The target was Desi1 from Enterocytozoonidae, and the sequence used may represent a single domain of the protein.

Target sequence: MVVTEKEKSCELSEKKKYTVHLRKYDVSHKMNKEILSKMVGFKVDGIWHTSIEIHETEYFMGNGIEMAVPGTVDRYGILVERTLIGETECSPETLQEFIDDHKDTMWAPETYHLLDHNCNHFTDYLSNFLVQKGIPSDILELSEKVKANPAISQIYTQNMKGFHKFINETRK

The site was a mostly hydrophobic surface of helices and loops, with polar and charged residues at its edge. The starting design was an 84-residue minibinder that met it with three helices.

Starting sequence: QKKKKKGAIALLEADLLFNVLLLMMPDVDKEIKKKYLKFQKKRSKEVAKKNPNNPELQKVFKQIEELFEKILENFEEEEEEEEE

Here is the predicted structure of the unmutated complex.
């Protein structure tokens, strides 16, 4: 059977693979974790921010889905790990379609929640899309341990309202 | 030993943990986070003043103050904020 030039060209263009890296930042790098751990009754190894690096671009949840040149985001502490987590055939164009499908819905700015829907949840979701596995579960463990504290559920909504009120008043 | 009194101390510790997690908030700039943490430190001192005869609470408030001082040190990276 004779393969046409168009079929060969199409097959070659669709076989490109891209490396996917997980970046992990320690937001808490200057904090005394021993004192914090003693006070809250469980070990706190760190407060983590994560992102996905692919296509020479860093993707993360900040004010919605954000994109940056890798290594230029400095508001989340210091980079402590950069790990190859796999490869994908997901092109820049396909990833942009994914972003466009989610930026105003599931990962819109107003959906952010410190414990249930934060940057690490986004990174986990994107990792599953790109390489069919999530991020290391220890990165998500802090949120689950915090939610197990019954006092935290009592104060969360009120403290978040107070914080937003403070922001609004301070900006004026 | 690991057991803590229910009520006020548990709420103070949850409040502290909440304030630490605010470092992850993406839509609030560094200066506003810094001002909020200073406000919370001042509020904590005021509560400590109202409970002078409770040594357990005084110890907890000292630890909270120390943690707030360390967190505020994160915001003393002046060179990127002082571009004029």
């Amino acid at each position: 059977m004779v393969v046409t030039e168009k079929e060969k060209s199409c097959e070659l263009s669709e076989k490109k693979k891209y490396t996917v890296h997980l970046r992990k930042y320690d937001v808490s790098h200057k904090m005394n974790k021993e004192i914090l751990s003693k006070m809250v009754g469980f070990k706190v190894d760190g407060i983590w921010h994560t992102s996905i690096e692919i296509h020479e671009t860093e993707y993360f949840m900040g004010n919605g889905i954000e994109m940056a040149v890798p290594g230029t985001v400095d508001r989340y502490g210091i980079l402590v790990e950069r790990t190859l987590i796999g490869e994908t055939e997901c092109s820049p164009e396909t990833l942009q379609e994914f972003i466009d499908d989610h930026k105003d819905t599931m990962w819109a700015p107003e959906t952010y929640h410190l414990l249930d829907h934060n940057c690490n949840h986004f990174t986990d979701y994107l990792s599953n899309f790109l390489v069919q596995k999530g991020i290391p579960s220890d990165i998500l463990e802090l949120s689950e341990k915090v939610k197990a504290n019954p006092a935290i559920s009592q104060i969360y909504t009120q403290n978040m309202k107070g914080f937003h009120k403070f922001i609004n008043e301070t900006r004026k | 030993q690991k057991k803590k009194k229910k009520g006020a101390i548990a709420l103070l510790e949850a409040d502290l943990l909440f304030n630490v997690l605010l470092l992850m908030m993406p839509d609030v700039d560094k200066e506003i986070k810094k001002k909020y943490l200073k406000f919370q430190k001042k509020r904590s001192k005021e509560v400590a003043k109202k409970n002078p005869n409770n040594p357990e609470l005084q110890k907890v408030f000292k630890q909270i103050e120390e943690l707030f001082e360390k967190i505020l040190e994160n915001f003393e990276e002046e060179e990127e904020e002082e571009e004029e």

The binder's first helix lay across target Met31, Met39, Val40, Ile47, Ile155 and Tyr156, and the following loop reached target Tyr112. The second helix covered target Phe163, Phe166 and Ile167, while the third ran past target Met39, Met31 and Lys30. All structures and outcomes here were computed rather than measured, so every statement about binding is a prediction. Each candidate was built from, and compared with, the best design at that point, called the parent.

## Candidate 1: positions 24, 35 and 77

Changing methionine 24 to isoleucine, lysine 35 to tryptophan and glutamate 77 to histidine made the modelled interaction much weaker. In the parent, binder Met24 had rested against target Ile47 and Asn118, binder Lys35 lay on target Phe166, and binder Glu77 formed a salt bridge with target Lys30. The candidate could not be placed reliably on the target, so the loss could not be traced to any one of these sites.

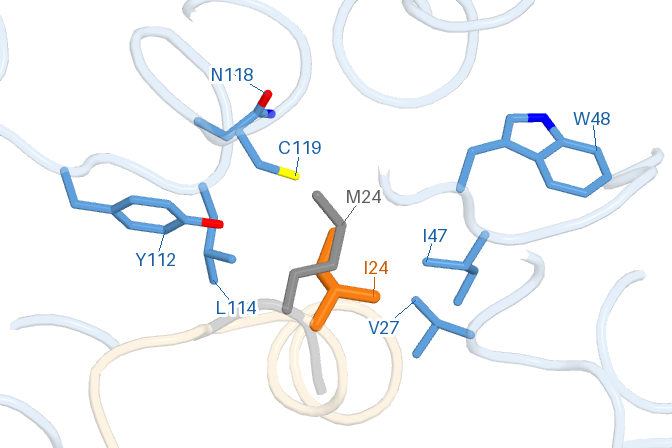
Methionine 24 to isoleucine near target Ile47, Tyr112 and Asn118, with the old side chain in gray, the new one in orange and target residues in blue. Dashes in these pictures mark polar contacts in a single prediction; a bond that most other predictions lack is treated as absent in the text.

## Candidate 2: positions 20 and 39

With valine 20 to leucine and phenylalanine 39 to asparagine, the modelled interaction became stronger. Binder Leu20 touched the same target residues as the valine, Met31, Leu36 and Ile47, and its extra carbon may have filled that hydrophobic patch more fully. Binder Asn39 only grazed target Phe166, where the phenylalanine had packed, suggesting that this aromatic contact was dispensable. Neither mutation was tested alone, and both passed into the new parent.

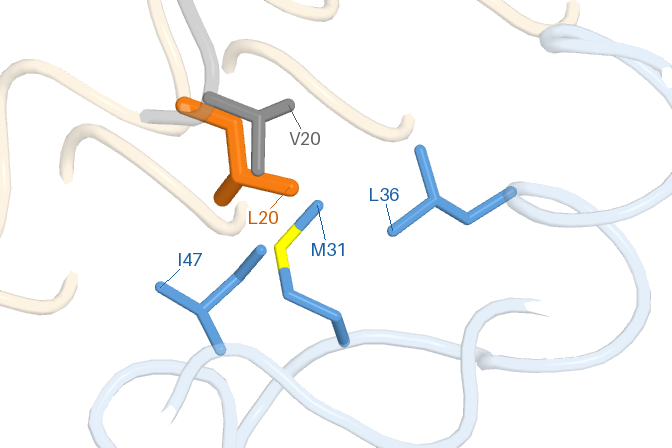
Valine 20 to leucine, shown with target Met31, Leu36 and Ile47.

## Candidate 3: positions 10 and 17

Alanine 10 to phenylalanine, paired with leucine 17 to glycine, weakened the modelled interaction. Binder Phe10 reached target Ala151, Ile152 and Ile155, a patch the alanine had scarcely met. Binder Gly17, however, gave up the leucine's contact with target Val40. Glycine leaves a gap and tends to destabilize helices, which may have outweighed the added packing. The parent was kept.

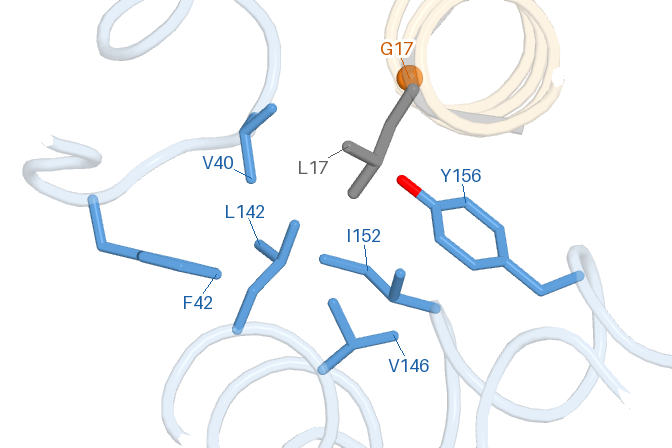
Leucine 17 to glycine, shown with target Val40, Val146 and Tyr156.

## Candidate 4: positions 21, 27 and 36

This candidate combined leucine 21 to methionine, aspartate 27 to leucine and tyrosine 36 to phenylalanine, and its modelled interaction was weaker. Binder residue 21 shifted from target Ile47 to target Leu114, Leu142 and Tyr156. Binder Leu27 lost the aspartate's backbone hydrogen bond to target Arg171 and found little to pack against, while binder Phe36 stayed on target Phe163 and Phe166. The loop change and the missing tyrosine hydroxyl were both plausible costs.

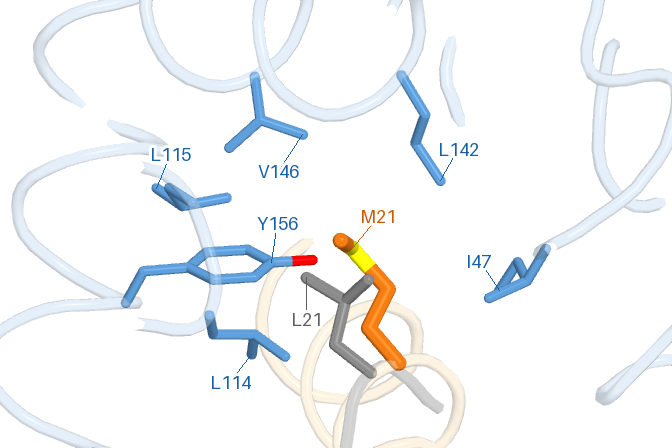
Leucine 21 to methionine among target Ile47, Leu114, Leu142 and Tyr156.

## Candidate 5: positions 18, 26 and 35

Phenylalanine 18 to alanine, proline 26 to tryptophan and lysine 35 to glutamate left the modelled interaction far weaker. No dependable bound arrangement emerged. In the parent, binder Phe18 had spanned target Tyr156, Asn159, Met160 and Phe163, binder Pro26 had fitted against target Gly62 and Tyr112, and binder Lys35 had touched target Phe166. Removing a central ring, crowding the loop or reversing a charge could each have contributed.

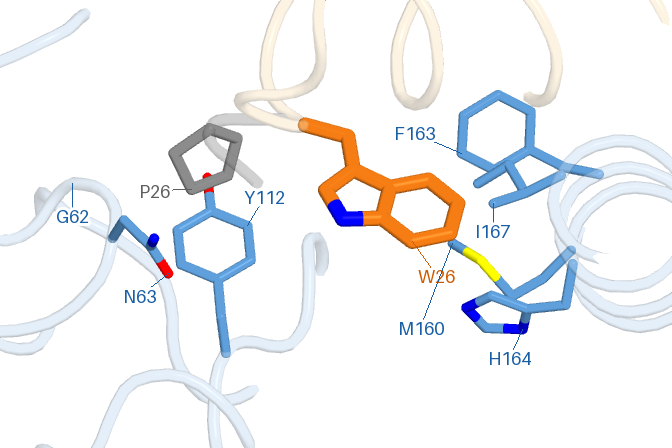
Proline 26 to tryptophan, laid onto the parent's pose near target Gly62, Asn63 and Tyr112.

## Candidate 6: positions 10, 21 and 74

Together, alanine 10 to phenylalanine, leucine 21 to methionine and asparagine 74 to isoleucine strengthened the modelled interaction. Binder Phe10 again covered target Ala151, Ile152 and Ile155, and binder Met21 exchanged target Ile47 for target Leu142. Binder Ile74 settled against target Lys30, which the asparagine had only brushed, and that lysine regained its salt bridge to binder Glu77.

All three mutations were carried forward. Two had appeared in candidates 3 and 4, so those losses probably owed more to the accompanying mutations.

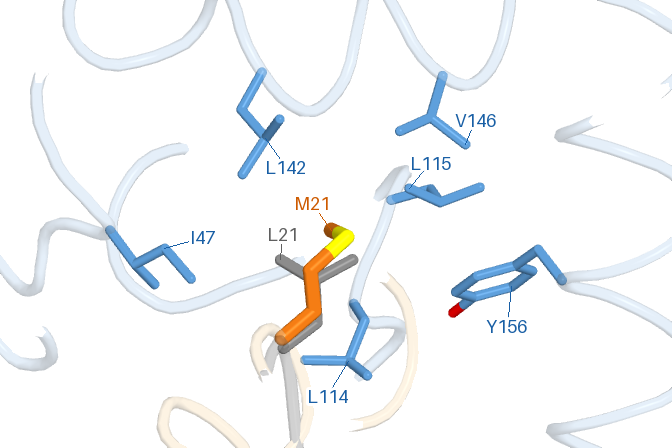
Leucine 21 to methionine, shown with target Ile47, Leu142 and Val146.

## Candidate 7: positions 36, 54 and 70

After tyrosine 36 to phenylalanine, asparagine 54 to valine and lysine 70 to alanine, the modelled interaction was weaker. Binder Phe36 remained on target Phe163 and Phe166, and binder residue 54 had no lasting target contact in either form. Binder Ala70 kept the contact with target Lys30 and added target Met31. The contacts did not explain the decline, and the parent stood.

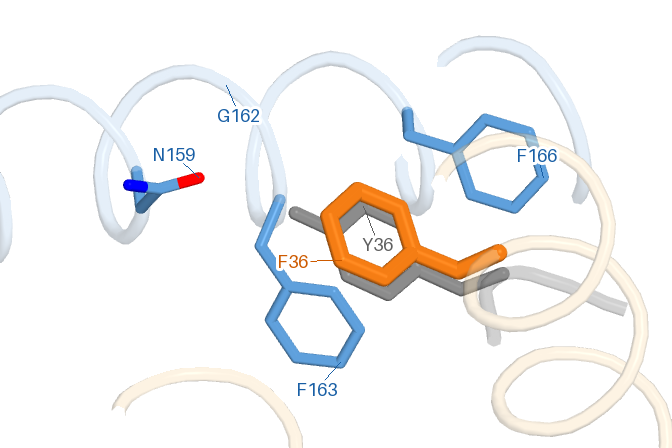
Tyrosine 36 to phenylalanine beside target Phe163 and Phe166.

## Candidate 8: positions 13, 35 and 71

Mutating glutamate 13 to tryptophan, lysine 35 to isoleucine and isoleucine 71 to tryptophan weakened the modelled interaction sharply. Binder Trp13 extended from target Met39 to target Ile35 and Lys38, and binder residue 35 stayed on target Phe166. Binder Trp71 only skimmed target Met31, where the isoleucine had packed, and binder Gln63 and Ile64 both lost target Met39. The bulky rings may have pushed the third helix out of place.

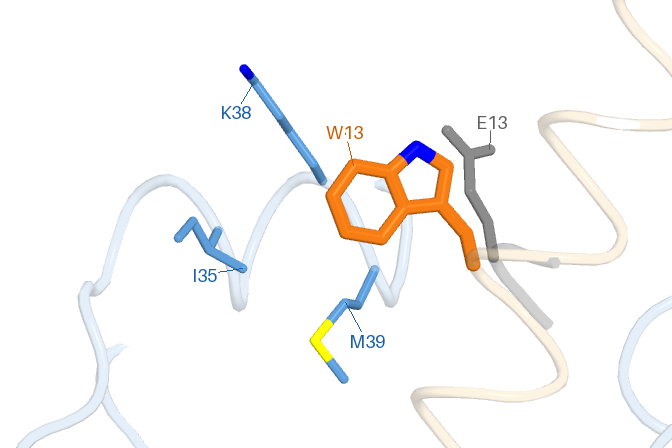
Glutamate 13 to tryptophan, shown with target Ile35, Lys38 and Met39.

## Candidate 9: positions 18 and 78

Phenylalanine 18 to aspartate and glutamate 78 to glutamine gave a much weaker modelled interaction. The binder's position became too uncertain to assign new contacts. Binder Glu78 had touched target Arg75 at the edge of the site, whereas binder Phe18 had sat among target Tyr156, Met160 and Phe163. Replacing that ring with a short, charged side chain was the likelier cause, consistent with candidate 5, which also lacked it.

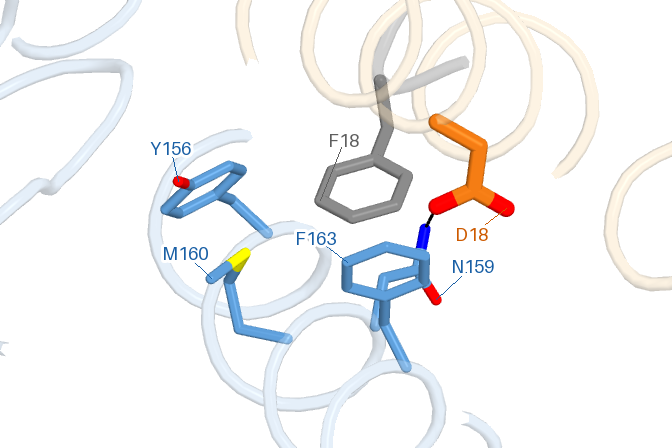
Phenylalanine 18 to aspartate near target Tyr156, Asn159, Met160 and Phe163.

## Candidate 10: positions 17 and 77

With leucine 17 to glutamate and glutamate 77 to glutamine, the modelled interaction became far weaker. Binder Glu17 still touched target Val40 and added packing and a backbone hydrogen bond with target Tyr156, but burying a carboxylate among hydrophobic residues was probably costly. Binder Gln77 reduced the salt bridge with target Lys30 to a hydrogen bond and lost the bond to target His29. Either mutation could have outweighed the new contacts.

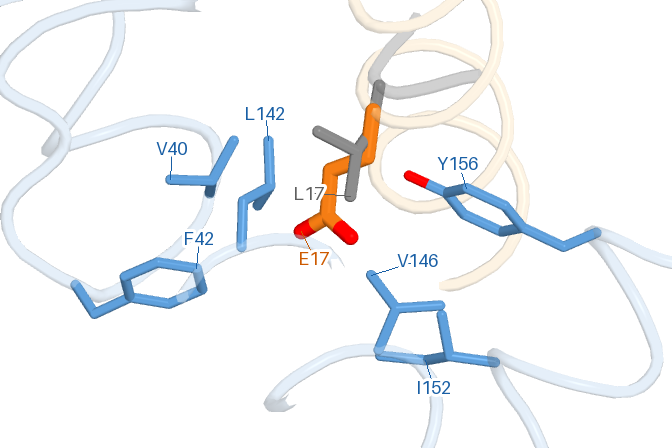
Leucine 17 to glutamate among target Val40, Phe42 and Tyr156.

## Candidate 11: positions 10 and 24

Phenylalanine 10 to methionine and methionine 24 to proline made the modelled interaction weaker. Binder Met10 retained target Ala151 but lost target Ile152 and Ile155. Binder Pro24 touched target Val27 and Tyr76 in place of Ile47 and Leu114, and the backbone hydrogen bond to target Tyr112 disappeared. Proline may also have distorted the end of the first helix.

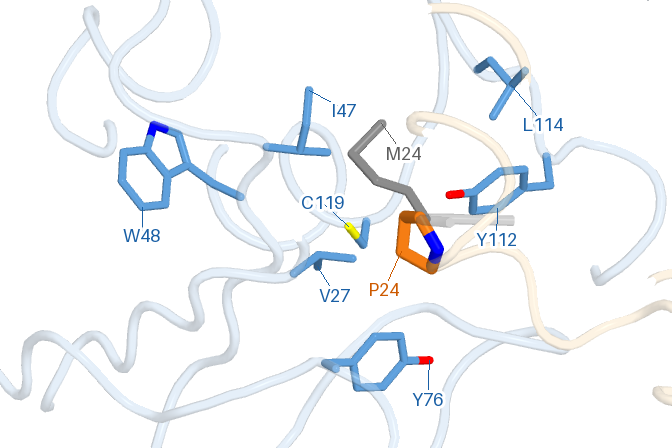
Methionine 24 to proline, shown with target Val27, Ile47, Tyr76 and Tyr112.

## Candidate 12: positions 24 and 78

Changing methionine 24 to glutamine and glutamate 78 to glutamine produced a stronger modelled interaction. Binder Gln24 preserved the packing on target Ile47 and Leu114 and the backbone hydrogen bond to target Tyr112. It also reached target Cys119 and hydrogen bonded to the backbone of target Trp48. Glutamine is unbranched and close to methionine in length, so it could plausibly fill the same space while satisfying a polar group.

Binder Gln78 stayed against target Arg75 and gained a hydrogen bond to its backbone. Either amide may have helped, and this candidate became the parent.

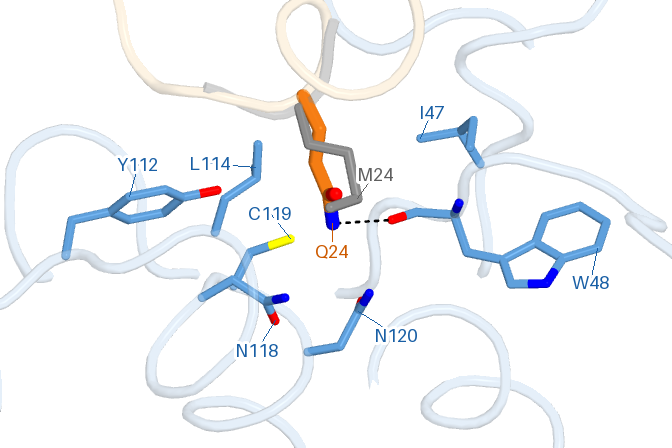
Methionine 24 to glutamine among target Ile47, Trp48, Tyr112, Leu114 and Cys119.

## Candidate 13: positions 10 and 77

Phenylalanine 10 to aspartate, together with glutamate 77 to arginine, weakened the modelled interaction. Binder Asp10 all but left the hydrophobic patch of target Ala151, Ile152 and Ile155. Binder Arg77 lost the glutamate's bonds to target His29 and Lys30 and found no stable partner, as might be expected of a positive charge near a lysine. Neither mutation was retained.

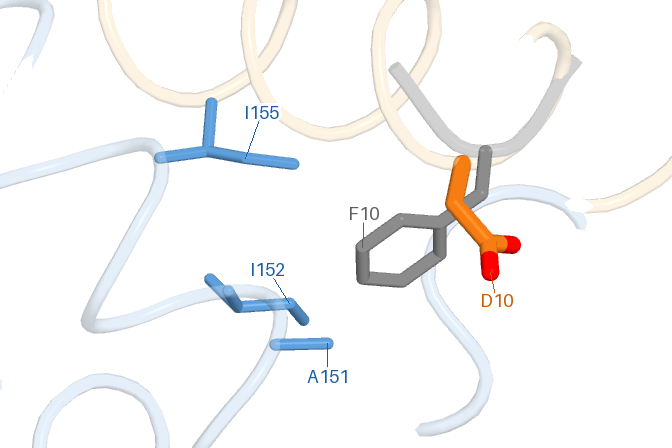
Phenylalanine 10 to aspartate beside target Ala151, Ile152 and Ile155.

## Candidate 14: positions 13, 25 and 63

This candidate carried glutamate 13 to arginine, methionine 25 to histidine and glutamine 63 to glutamate, and the modelled interaction came out weaker. Each position kept its contacts and added to them. Binder Arg13 hydrogen bonded to the backbone of target Met39, binder His25 reached target Leu114, and binder Glu63 formed a salt bridge with target Lys38.

Elsewhere, binder Lys59 came close to the like charge of target Lys38, and binder Glu82 lost its salt bridge with target Arg75. These changes, or a more polar side chain against target Tyr112 and Phe163, may have offset the gains.

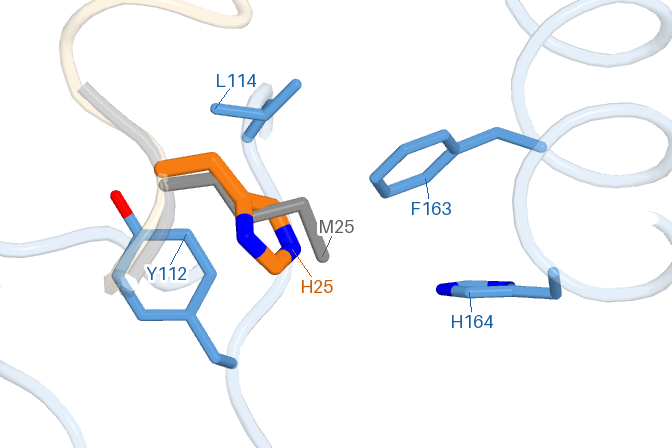
Methionine 25 to histidine, shown with target Tyr112, Leu114 and Phe163.

## Candidate 15: positions 13 and 20

After glutamate 13 to tyrosine and leucine 20 to glutamate, the modelled interaction was much weaker. No trustworthy complex was predicted. In the parent, binder Glu13 had leaned on target Met39, and binder Leu20 on target Met31 and Ile47. A charge in the nonpolar patch that had accepted valine and leucine was the likelier problem, although the tyrosine could not be ruled out.

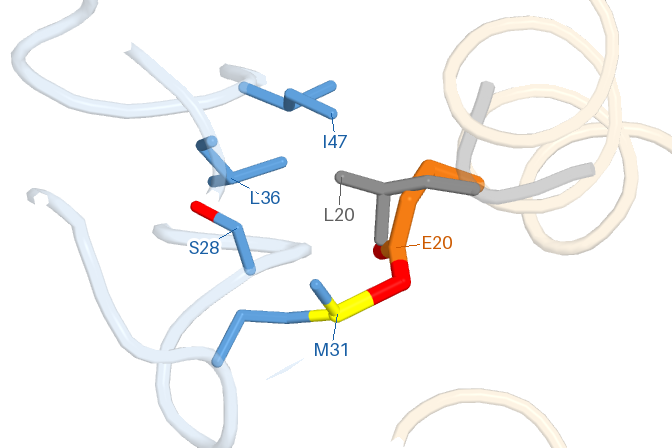
Leucine 20 to glutamate near target Met31, Leu36 and Ile47.

## Candidate 16: positions 17, 25 and 36

Leucine 17 to glycine, methionine 25 to histidine and tyrosine 36 to phenylalanine greatly weakened the modelled interaction. Binder Gly17 made a backbone hydrogen bond to target Tyr156 but no longer packed against target Val40. Binder His25 and Phe36 kept the aromatic neighbours of the residues they replaced. The missing leucine was the most visible loss, though all three mutations had also appeared in earlier candidates with weaker modelled interactions.

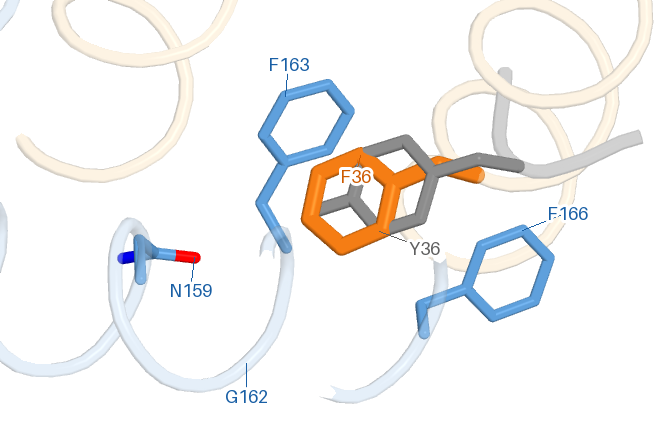
Tyrosine 36 to phenylalanine, shown with target Asn159, Gly162, Phe163 and Phe166.

## The best design and what the predictions favored

Candidate 12 was the best design overall, with a far stronger modelled interaction than the starting design. It carried alanine 10 to phenylalanine, valine 20 to leucine, leucine 21 to methionine, methionine 24 to glutamine, phenylalanine 39 to asparagine, asparagine 74 to isoleucine and glutamate 78 to glutamine.

Final sequence: QKKKKKGAIFLLEADLLFNLMLLQMPDVDKEIKKKYLKNQKKRSKEVAKKNPNNPELQKVFKQIEELFEKILEIFEEQEEEEEE

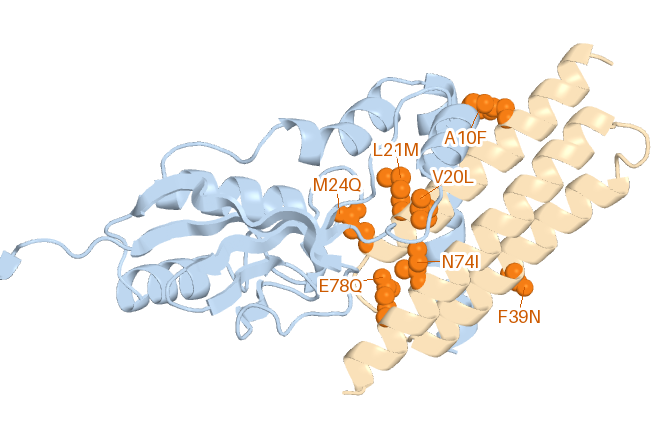
The whole final complex, with the target in pale blue, the binder in pale orange and the side chains that differ from the start as orange spheres.

Because mutations always came in groups, the preferences at single positions are inferences. The predictions favored a continuous hydrophobic face on the binder's first helix, with Phe10 on target Ala151, Ile152 and Ile155, Leu17 on target Val40, Phe18 on target Tyr156 and Met160, Leu20 on target Met31 and Ile47, and Met21 on target Leu142 and Val146. At the end of that helix, they favored a long, unbranched side chain able to hydrogen bond, as binder Gln24 did with the backbone of target Trp48.

Around this core, the favored designs kept binder Met25 and Pro26 against target Tyr112, and binder Tyr36 against target Phe163 and Phe166. On the third helix, the predictions favored aliphatic side chains at positions 71 and 74 near target Met31, a glutamate at 77 for target Lys30, and a glutamine at 78 for the backbone of target Arg75. They disfavored binders with acidic residues at positions 10, 17, 18 or 20, glycine at 17, alanine at 18, proline or isoleucine at 24, large aromatic rings at 13, 26 or 71, or no negative charge at 77.